Shaping a minibinder against a Thermoproteaceae FHA domain-containing protein

An exposed strand offers a binder backbone hydrogen bonds, but when charged and hydrophobic side chains lie close together around it, the binder must cover the greasy surface without stranding a charge. This site on an FHA domain-containing protein from Thermoproteaceae poses that problem to a 65-residue minibinder. All structures here, and all verdicts on binding, are computed rather than measured.

Target sequence: MKNSGKGDTTVSVKDLGSETTRHVEQKPANKIRITFIESTVDSLKNTSIDVDMVYFNSVTIGRAPENIIVIPDITVSRRHAVISRDVNGSLVLTDLNSKNGTYVYNNGMFERVNKVELKDGLVVRLGMYTIIRVNLLQD

Starting binder: QSDRYTAILKIKYNPKTKTYTLTFKLRDNETGKEEILEQIVVTKEELLYYNAKYQEIAEEYKKKL

Predicted starting complex, target first:
């Protein structure tokens, strides 16, 4: 496949550039970026996972390899948390009754939560050591 | 130099084919530009394998810089 289709430009090939017929109403943000700020897993630090939520009903997070986002930190539960949409369409991180908890950084400290709405720049600790930043990507 | 680049794994699901598109990218933290290094299409079983190896794969791509 010729990725000169957008490979030579910063965004995508614009040779027969995609014509957007977007109607006036903009789609809500459906892409998230999870950046690992700290962890006992050194290879995760300063890496990111982008997930396109359009086709995911939920995105599971945990130590077990069957999760979509796998964190092999021993203090993270095998099934630790899940990102899904609530009844209002908001993206929400829900703790799945994890052993060591899920915490949101707020005003200089981490507070334990069962559920938190994702907002751009949210900082979350999963378990005792792993800290992520969540960004909402516009597309 | 180790803090200049962020390895990014993008995961996109295709429900029609029941496959996942994995896009390995590097973000140049100095400029904000993201470059696609490789893109593969995998099954669910293959996704589980790559999730278990994600950290090793990210380090391998960083070494190419």
């Amino acid at each position: 496949m010729k990725n000169s289709g957008k490979g030579d430009t910063t965004v995508s090939v614009k040779d027969l550039g995609s014509e957007t017929t977007r109607h006036v109403e903009q789609k809500p943000a459906n892409k998230i970026r999870i950046t690992f700020i700290e962890s006992t897993v050194d290879s995760l630090k300063n890496t990111s996972i982008d997930v396109d939520m359009v086709y995911f009903n939920s995105v599971t997070i945990g130590r077990a390899p069957e999760n979509i986002i796998v964190i092999p930190d021993i203090t993270v539960s095998r099934r630790h948390a899940v990102i899904s949409r609530d009844v209002n369409g908001s993206l929400v991180l829900t703790d799945l009754n994890s052993k060591n908890g899920t915490y949101v950084y707020n005003n200089g400290m981490f507070e334990r939560v069962n559920k938190v709405e994702l907002k751009d720049g949210l900082v979350v600790r999963l378990g005792m050591y792993t800290i992520i930043r969540v960004n909402l990507l516009q597309d | 130099q180790s803090d200049r680049y962020t390895a990014i794994l993008k995961i996109k699901y295709n429900p029609k084919t029941k496959t996942y598109t994995l896009t390995f990218k590097l973000r140049d933290n100095e400029t904000g530009k993201e470059e696609i290094l490789e893109q593969i299409v995998v099954t669910k079983e293959e996704l589980l394998y790559y999730n278990a190896k994600y950290q090793e794969i990210a380090e391998e791509y960083k070494k190419k810089l």

Each mutant is built from and compared with the incumbent, the best design so far. Residues belong to the binder unless marked as the target's.

The first mutant combines L9V, I11V and K33L. In the first strand, L9 and I11 pair with the target's backbone at S48, D50 and D52, and I11 rests against target I49 and F56. K33 has no lasting contact. The predicted loss is large, and no reliable bound arrangement emerges. The shorter valines may leave the strand poorly packed.

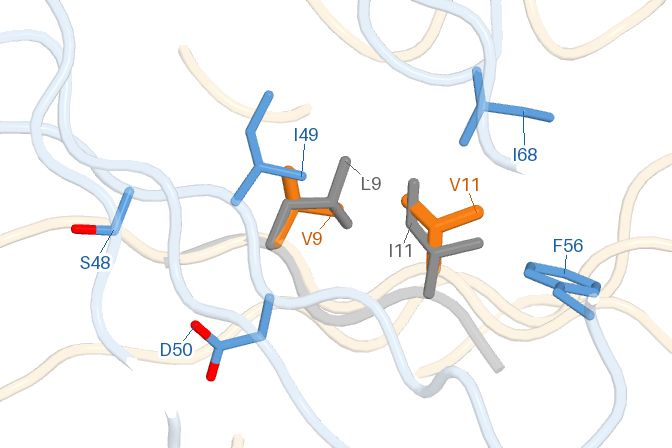
I11V and L9V, with old side chains gray, new ones orange, and target S48, I49, D50, F56 and I68 blue. Dashes in these pictures mark polar contacts in a single prediction; the text follows the consensus of the predictions, so the two can differ.

K10S alters a lysine lying against target D50 and near target K31. Y54W alters a helix tyrosine that touches target L44 and I49 and hydrogen-bonds to target T47 and S48. The pair is predicted to improve binding greatly and becomes the incumbent. S10 only grazes target D50, W54 covers target T47 and I49, and K62 now bonds to the target's K45 backbone. Less charge repulsion and a broader ring may both contribute.

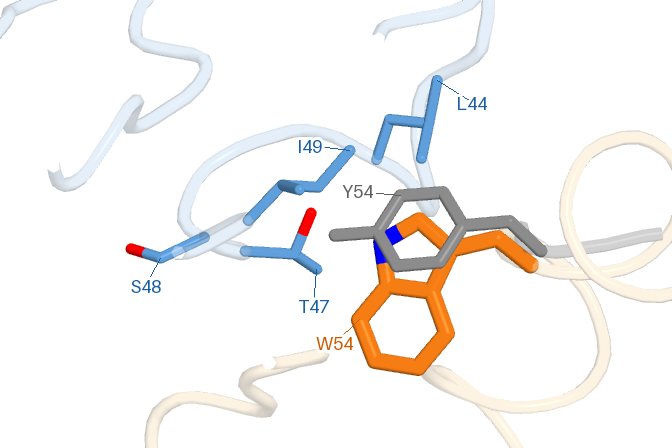
Y54W beside target L44, T47, S48 and I49.

Next come A7H, where the backbone pairs with target S48, and W54I, which replaces the ring over target T47 and I49. Binding is predicted to suffer. H7 keeps the pairing, but I54 makes no steady contact, suggesting that isoleucine lacks the necessary reach.

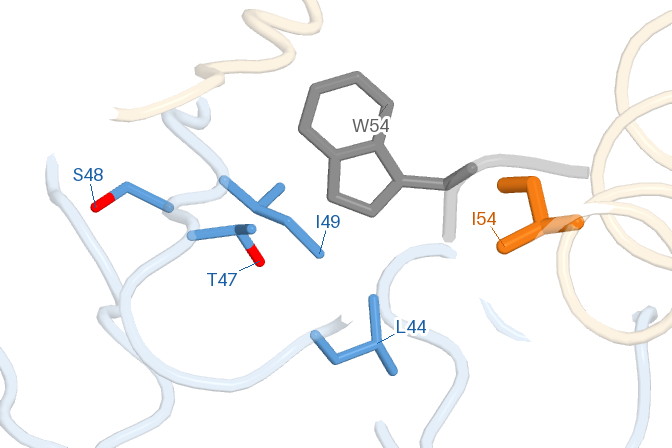
W54I beside target L44, T47, S48 and I49.

I11R replaces the isoleucine against target F56, and K62T the lysine bonded to the target's K45 backbone. A large loss is predicted. R11 keeps the strand pairing but trades target F56 for a hydrogen bond to the target's I68 backbone, while T62 loses contact. Placing a charge in hydrophobic surroundings is a likely cost.

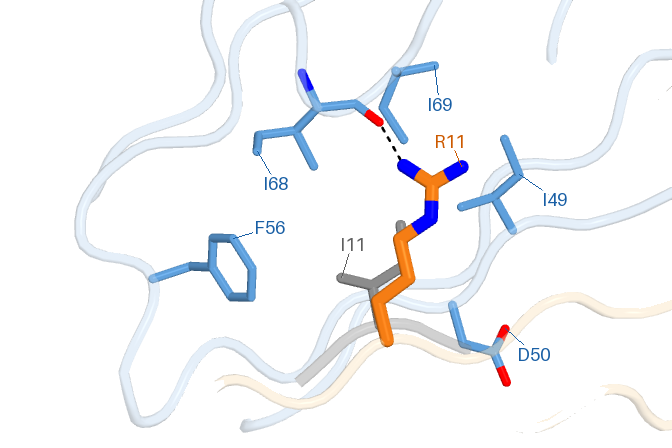
I11R among target I49, D50, F56 and I68.

D3E, I8V and E59Q alter residues that respectively graze target N46, touch target S48 and touch target S43. Predicted binding is about the same, so the incumbent stays. All three contacts persist, as seems reasonable for such conservative changes.

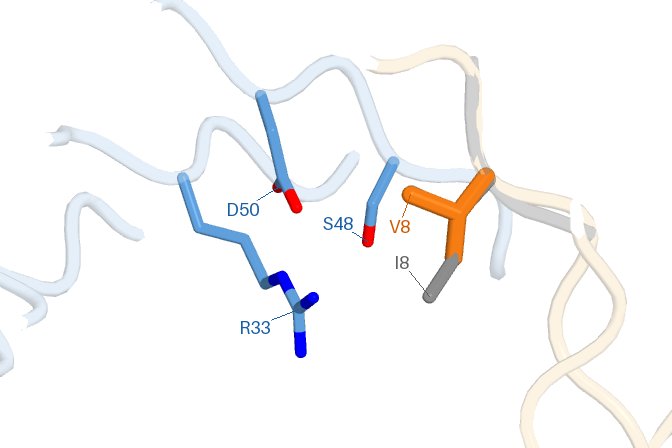
I8V near target R33, S48 and D50.

L9F, in the paired strand, comes with K25E and N51D. K25 forms a salt bridge with target D50, while N51 bonds to the target's N67 backbone and touches target V70. The set is predicted to impair binding severely, leaving no dependable model of the complex. E25 may repel target D50, though bulk at position 9 or charge at 51 could also matter.

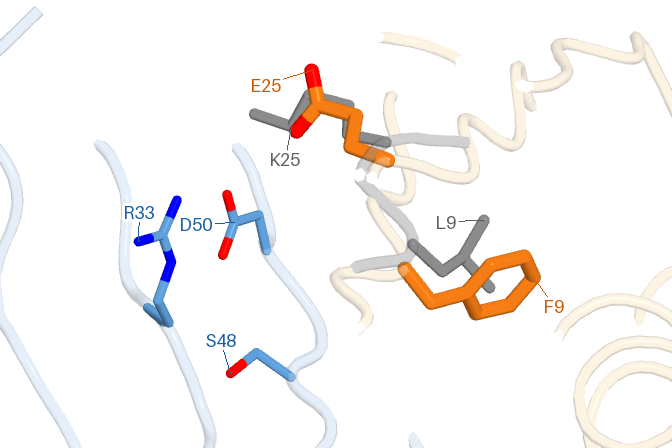
L9F and K25E with target R33, S48 and D50.

Y13E replaces a ring lying on target Y55 and F56, and Q55I a helix residue contacting target V41, S43 and L44. The prediction is essentially unchanged, and neither is kept. E13 retains only target F56, while I55 meets target S43, L44 and T47. Gains and losses may cancel.

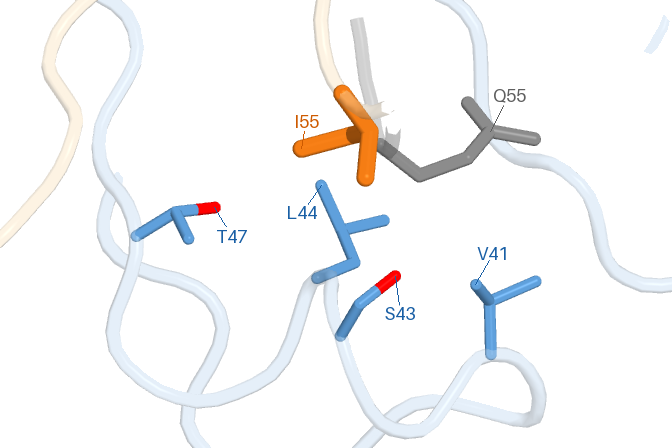
Q55I facing target V41, S43, L44 and T47.

Y13W and P15Y enlarge two residues touching target Y55, the first of which also meets target F56. The result is a predicted loss. Both new rings keep the same partners, so the contacts do not explain it.

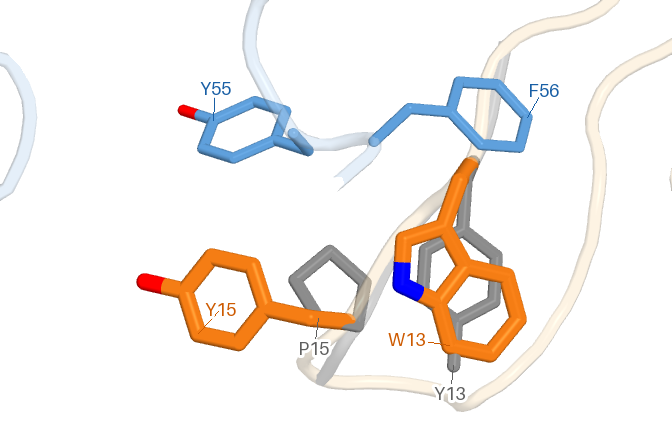
Y13W and P15Y beside target Y55 and F56.

S10Y changes the serine grazing target D50, and R27N removes a positive charge near target R33. Predicted binding holds level, and the incumbent remains. Y10 spreads over target K31, D50 and D52, and N27 has no steady partner. K25 loses its salt bridge, perhaps offsetting any benefit.

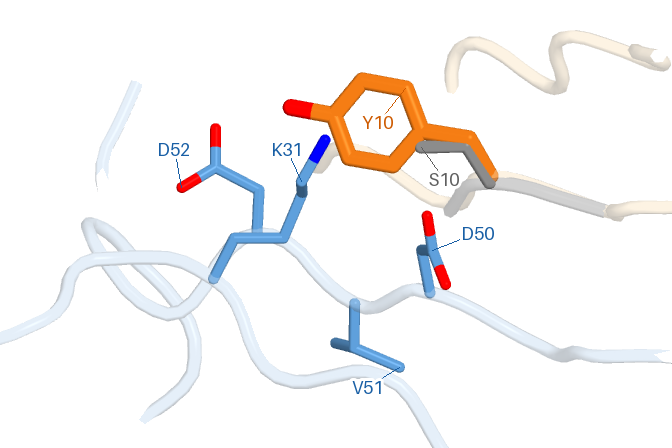
S10Y with target K31, D50, V51 and D52.

A7Q alters the residue paired with target S48, and E59L the helix glutamate against target S43. Together they are predicted to impair binding. Q7 adds contact with target T47 and L59 keeps its partner, but W54 loses target I49. That disturbed packing may outweigh the addition.

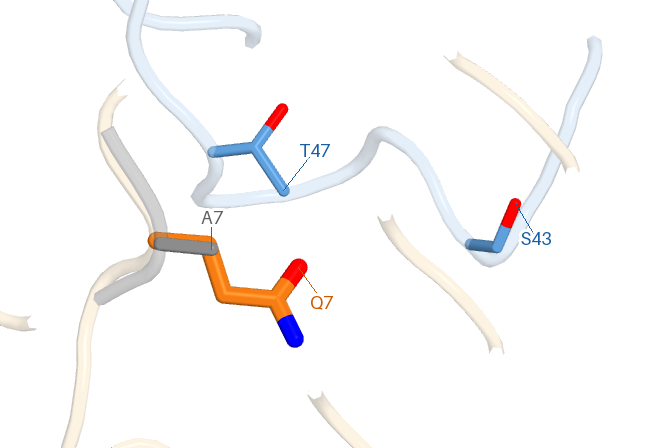
A7Q near target S43 and T47.

L9H and K12R both fall in the first strand, where L9 pairs with target S48 and D50 and K12 touches target D52. A predicted loss follows. Those contacts survive, and H9 also meets target I49, a hydrophobic neighbor that may suit a polar ring poorly.

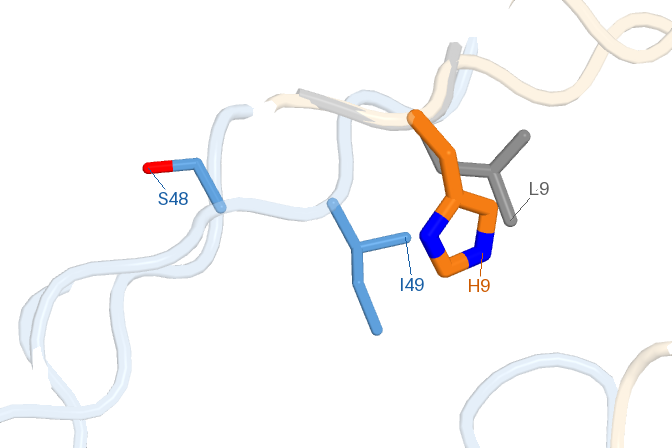
L9H beside target S48 and I49.

E34D shortens the third-strand glutamate salt-bridged to target R33, while L48H replaces a helix leucine against target E66. Binding is predicted to weaken. H48 touches target P65 and E66, but D34 scarcely reaches target R33, making the broken bridge a plausible cause.

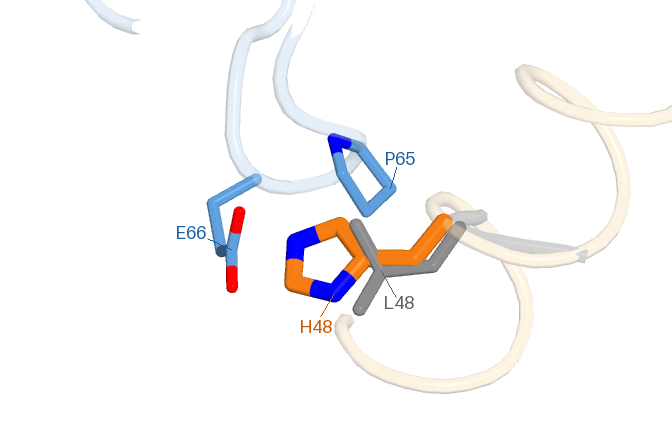
L48H next to target P65 and E66.

A7K, I11E and R27H change the residue paired with target S48, the isoleucine on target F56 and the arginine near target R33. The predicted loss is large, with no trustworthy placement of the binder. E11 would bring a negative charge to a hydrophobic spot near target D50 and D52, probably a poor match.

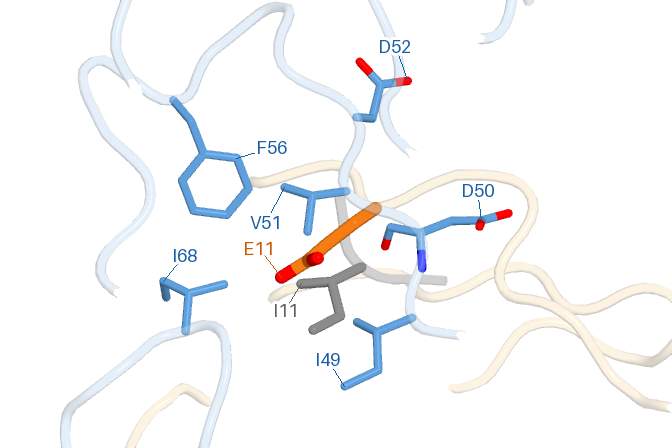
I11E, laid onto the incumbent's pose, with target I49, D50, D52 and F56.

I8L reshapes a side chain touching target S48, and Y13F removes the hydroxyl from the ring on target Y55 and F56. They are predicted to impair binding sharply. Both keep their partners and L8 adds target R33, but K25 loses its bridge to target D50 and E59 leaves target S43. That bridge also disappears in the S10Y and R27N mutant without net harm, so the size of this loss is unexplained.

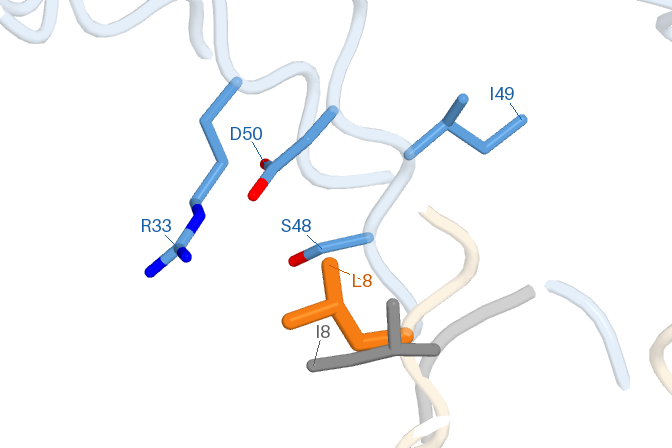
I8L among target R33, S48, I49 and D50.

A7I enlarges the alanine paired with target S48, while N51L replaces the asparagine contacting target N67 and V70. This brings a predicted gain and a new incumbent. I7 pairs with both target N46 and S48, and L51 settles against target I49 and I68, although the strand lets go of target D52 and Y13 leaves target F56. Isoleucine's preference for strands and leucine's hydrophobic fit could each help.

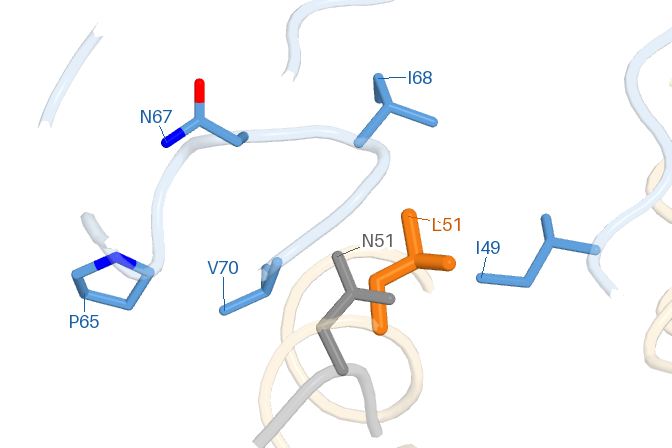
N51L among target I49, N67, I68 and V70.

K44F, Q55P and E59G all lie in the helix. K44 has no steady partner, Q55 now touches target V41, L44 and P72, and E59 touches target S43. The trio is predicted to improve binding and is carried forward. F44 makes no lasting contact, P55 touches target L44 and bonds through its backbone to target S43, and G59 only brushes that serine. Proline and glycine usually destabilize helices; smaller side chains may ease the fit here, but the contacts give no clear explanation.

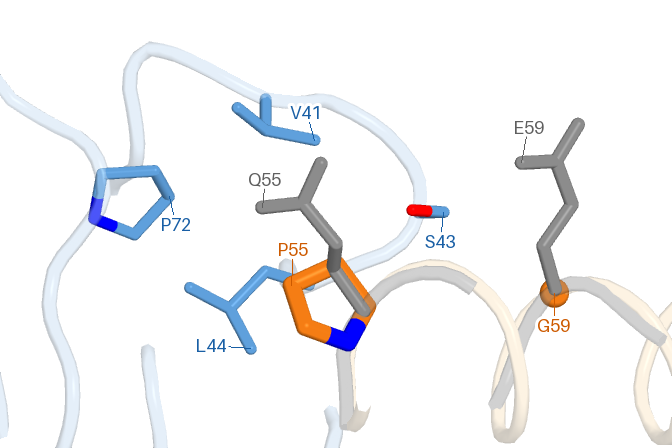
Q55P and E59G facing target V41, S43, L44 and P72.

K25W and E34W replace the residues salt-bridged to target D50 and R33, respectively. A loss is predicted. W25 finds no stable contact, while W34 leans on target R33. Aromatic bulk seems a poor substitute for these paired charges.

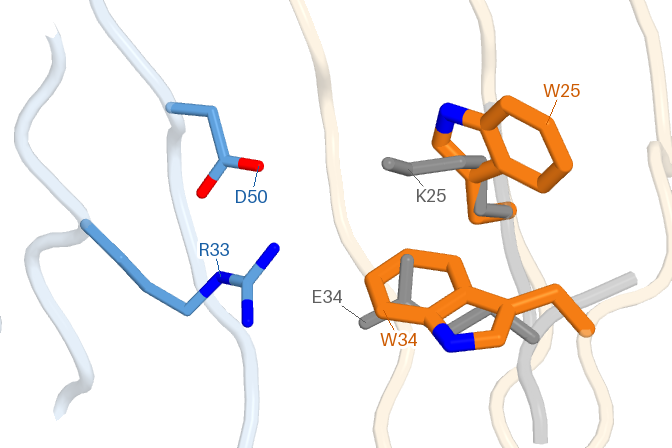
K25W and E34W with target R33 and D50.

The best design overall carries A7I, K10S, K44F, N51L, Y54W, Q55P and E59G, and is predicted to bind far better than the start, with a confidently modelled interface.

Final binder: QSDRYTIILSIKYNPKTKTYTLTFKLRDNETGKEEILEQIVVTFEELLYYLAKWPEIAGEYKKKL

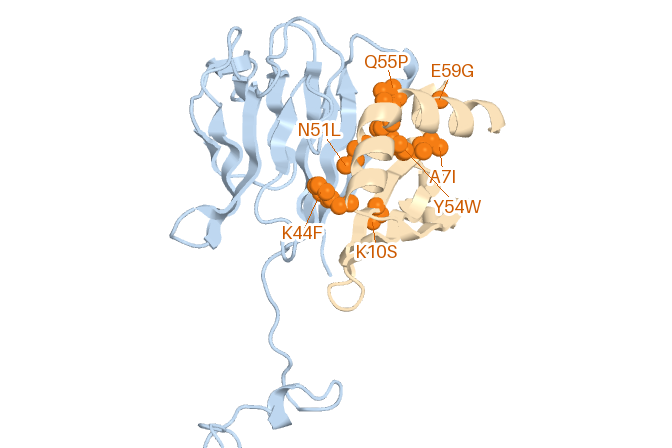
The final complex, with the target pale blue, the binder pale orange and side chains that differ from the start as orange spheres.

The predictions favor a binder whose positions 7, 9 and 11 pair with the target's backbone at S48 and D50 and carry aliphatic side chains, here isoleucine, leucine and isoleucine, with I11 against target F56. On the helix they favor leucine at 51 against target I49 and I68, tryptophan at 54 over target T47 and I49, and lysine at 62 reaching the target's backbone. Nearby, K25 and E34 complement target D50 and R33, an uncharged residue suits position 10, and compact residues are accepted at 55 and 59.

They disfavor mutants that put charge at 11, shorten both 9 and 11, put a ring at 9, shrink 54 or give up the E34 salt bridge. Even the mild-looking pair I8L and Y13F fares badly. Because every mutant combines changes, each preference for a single position remains an inference.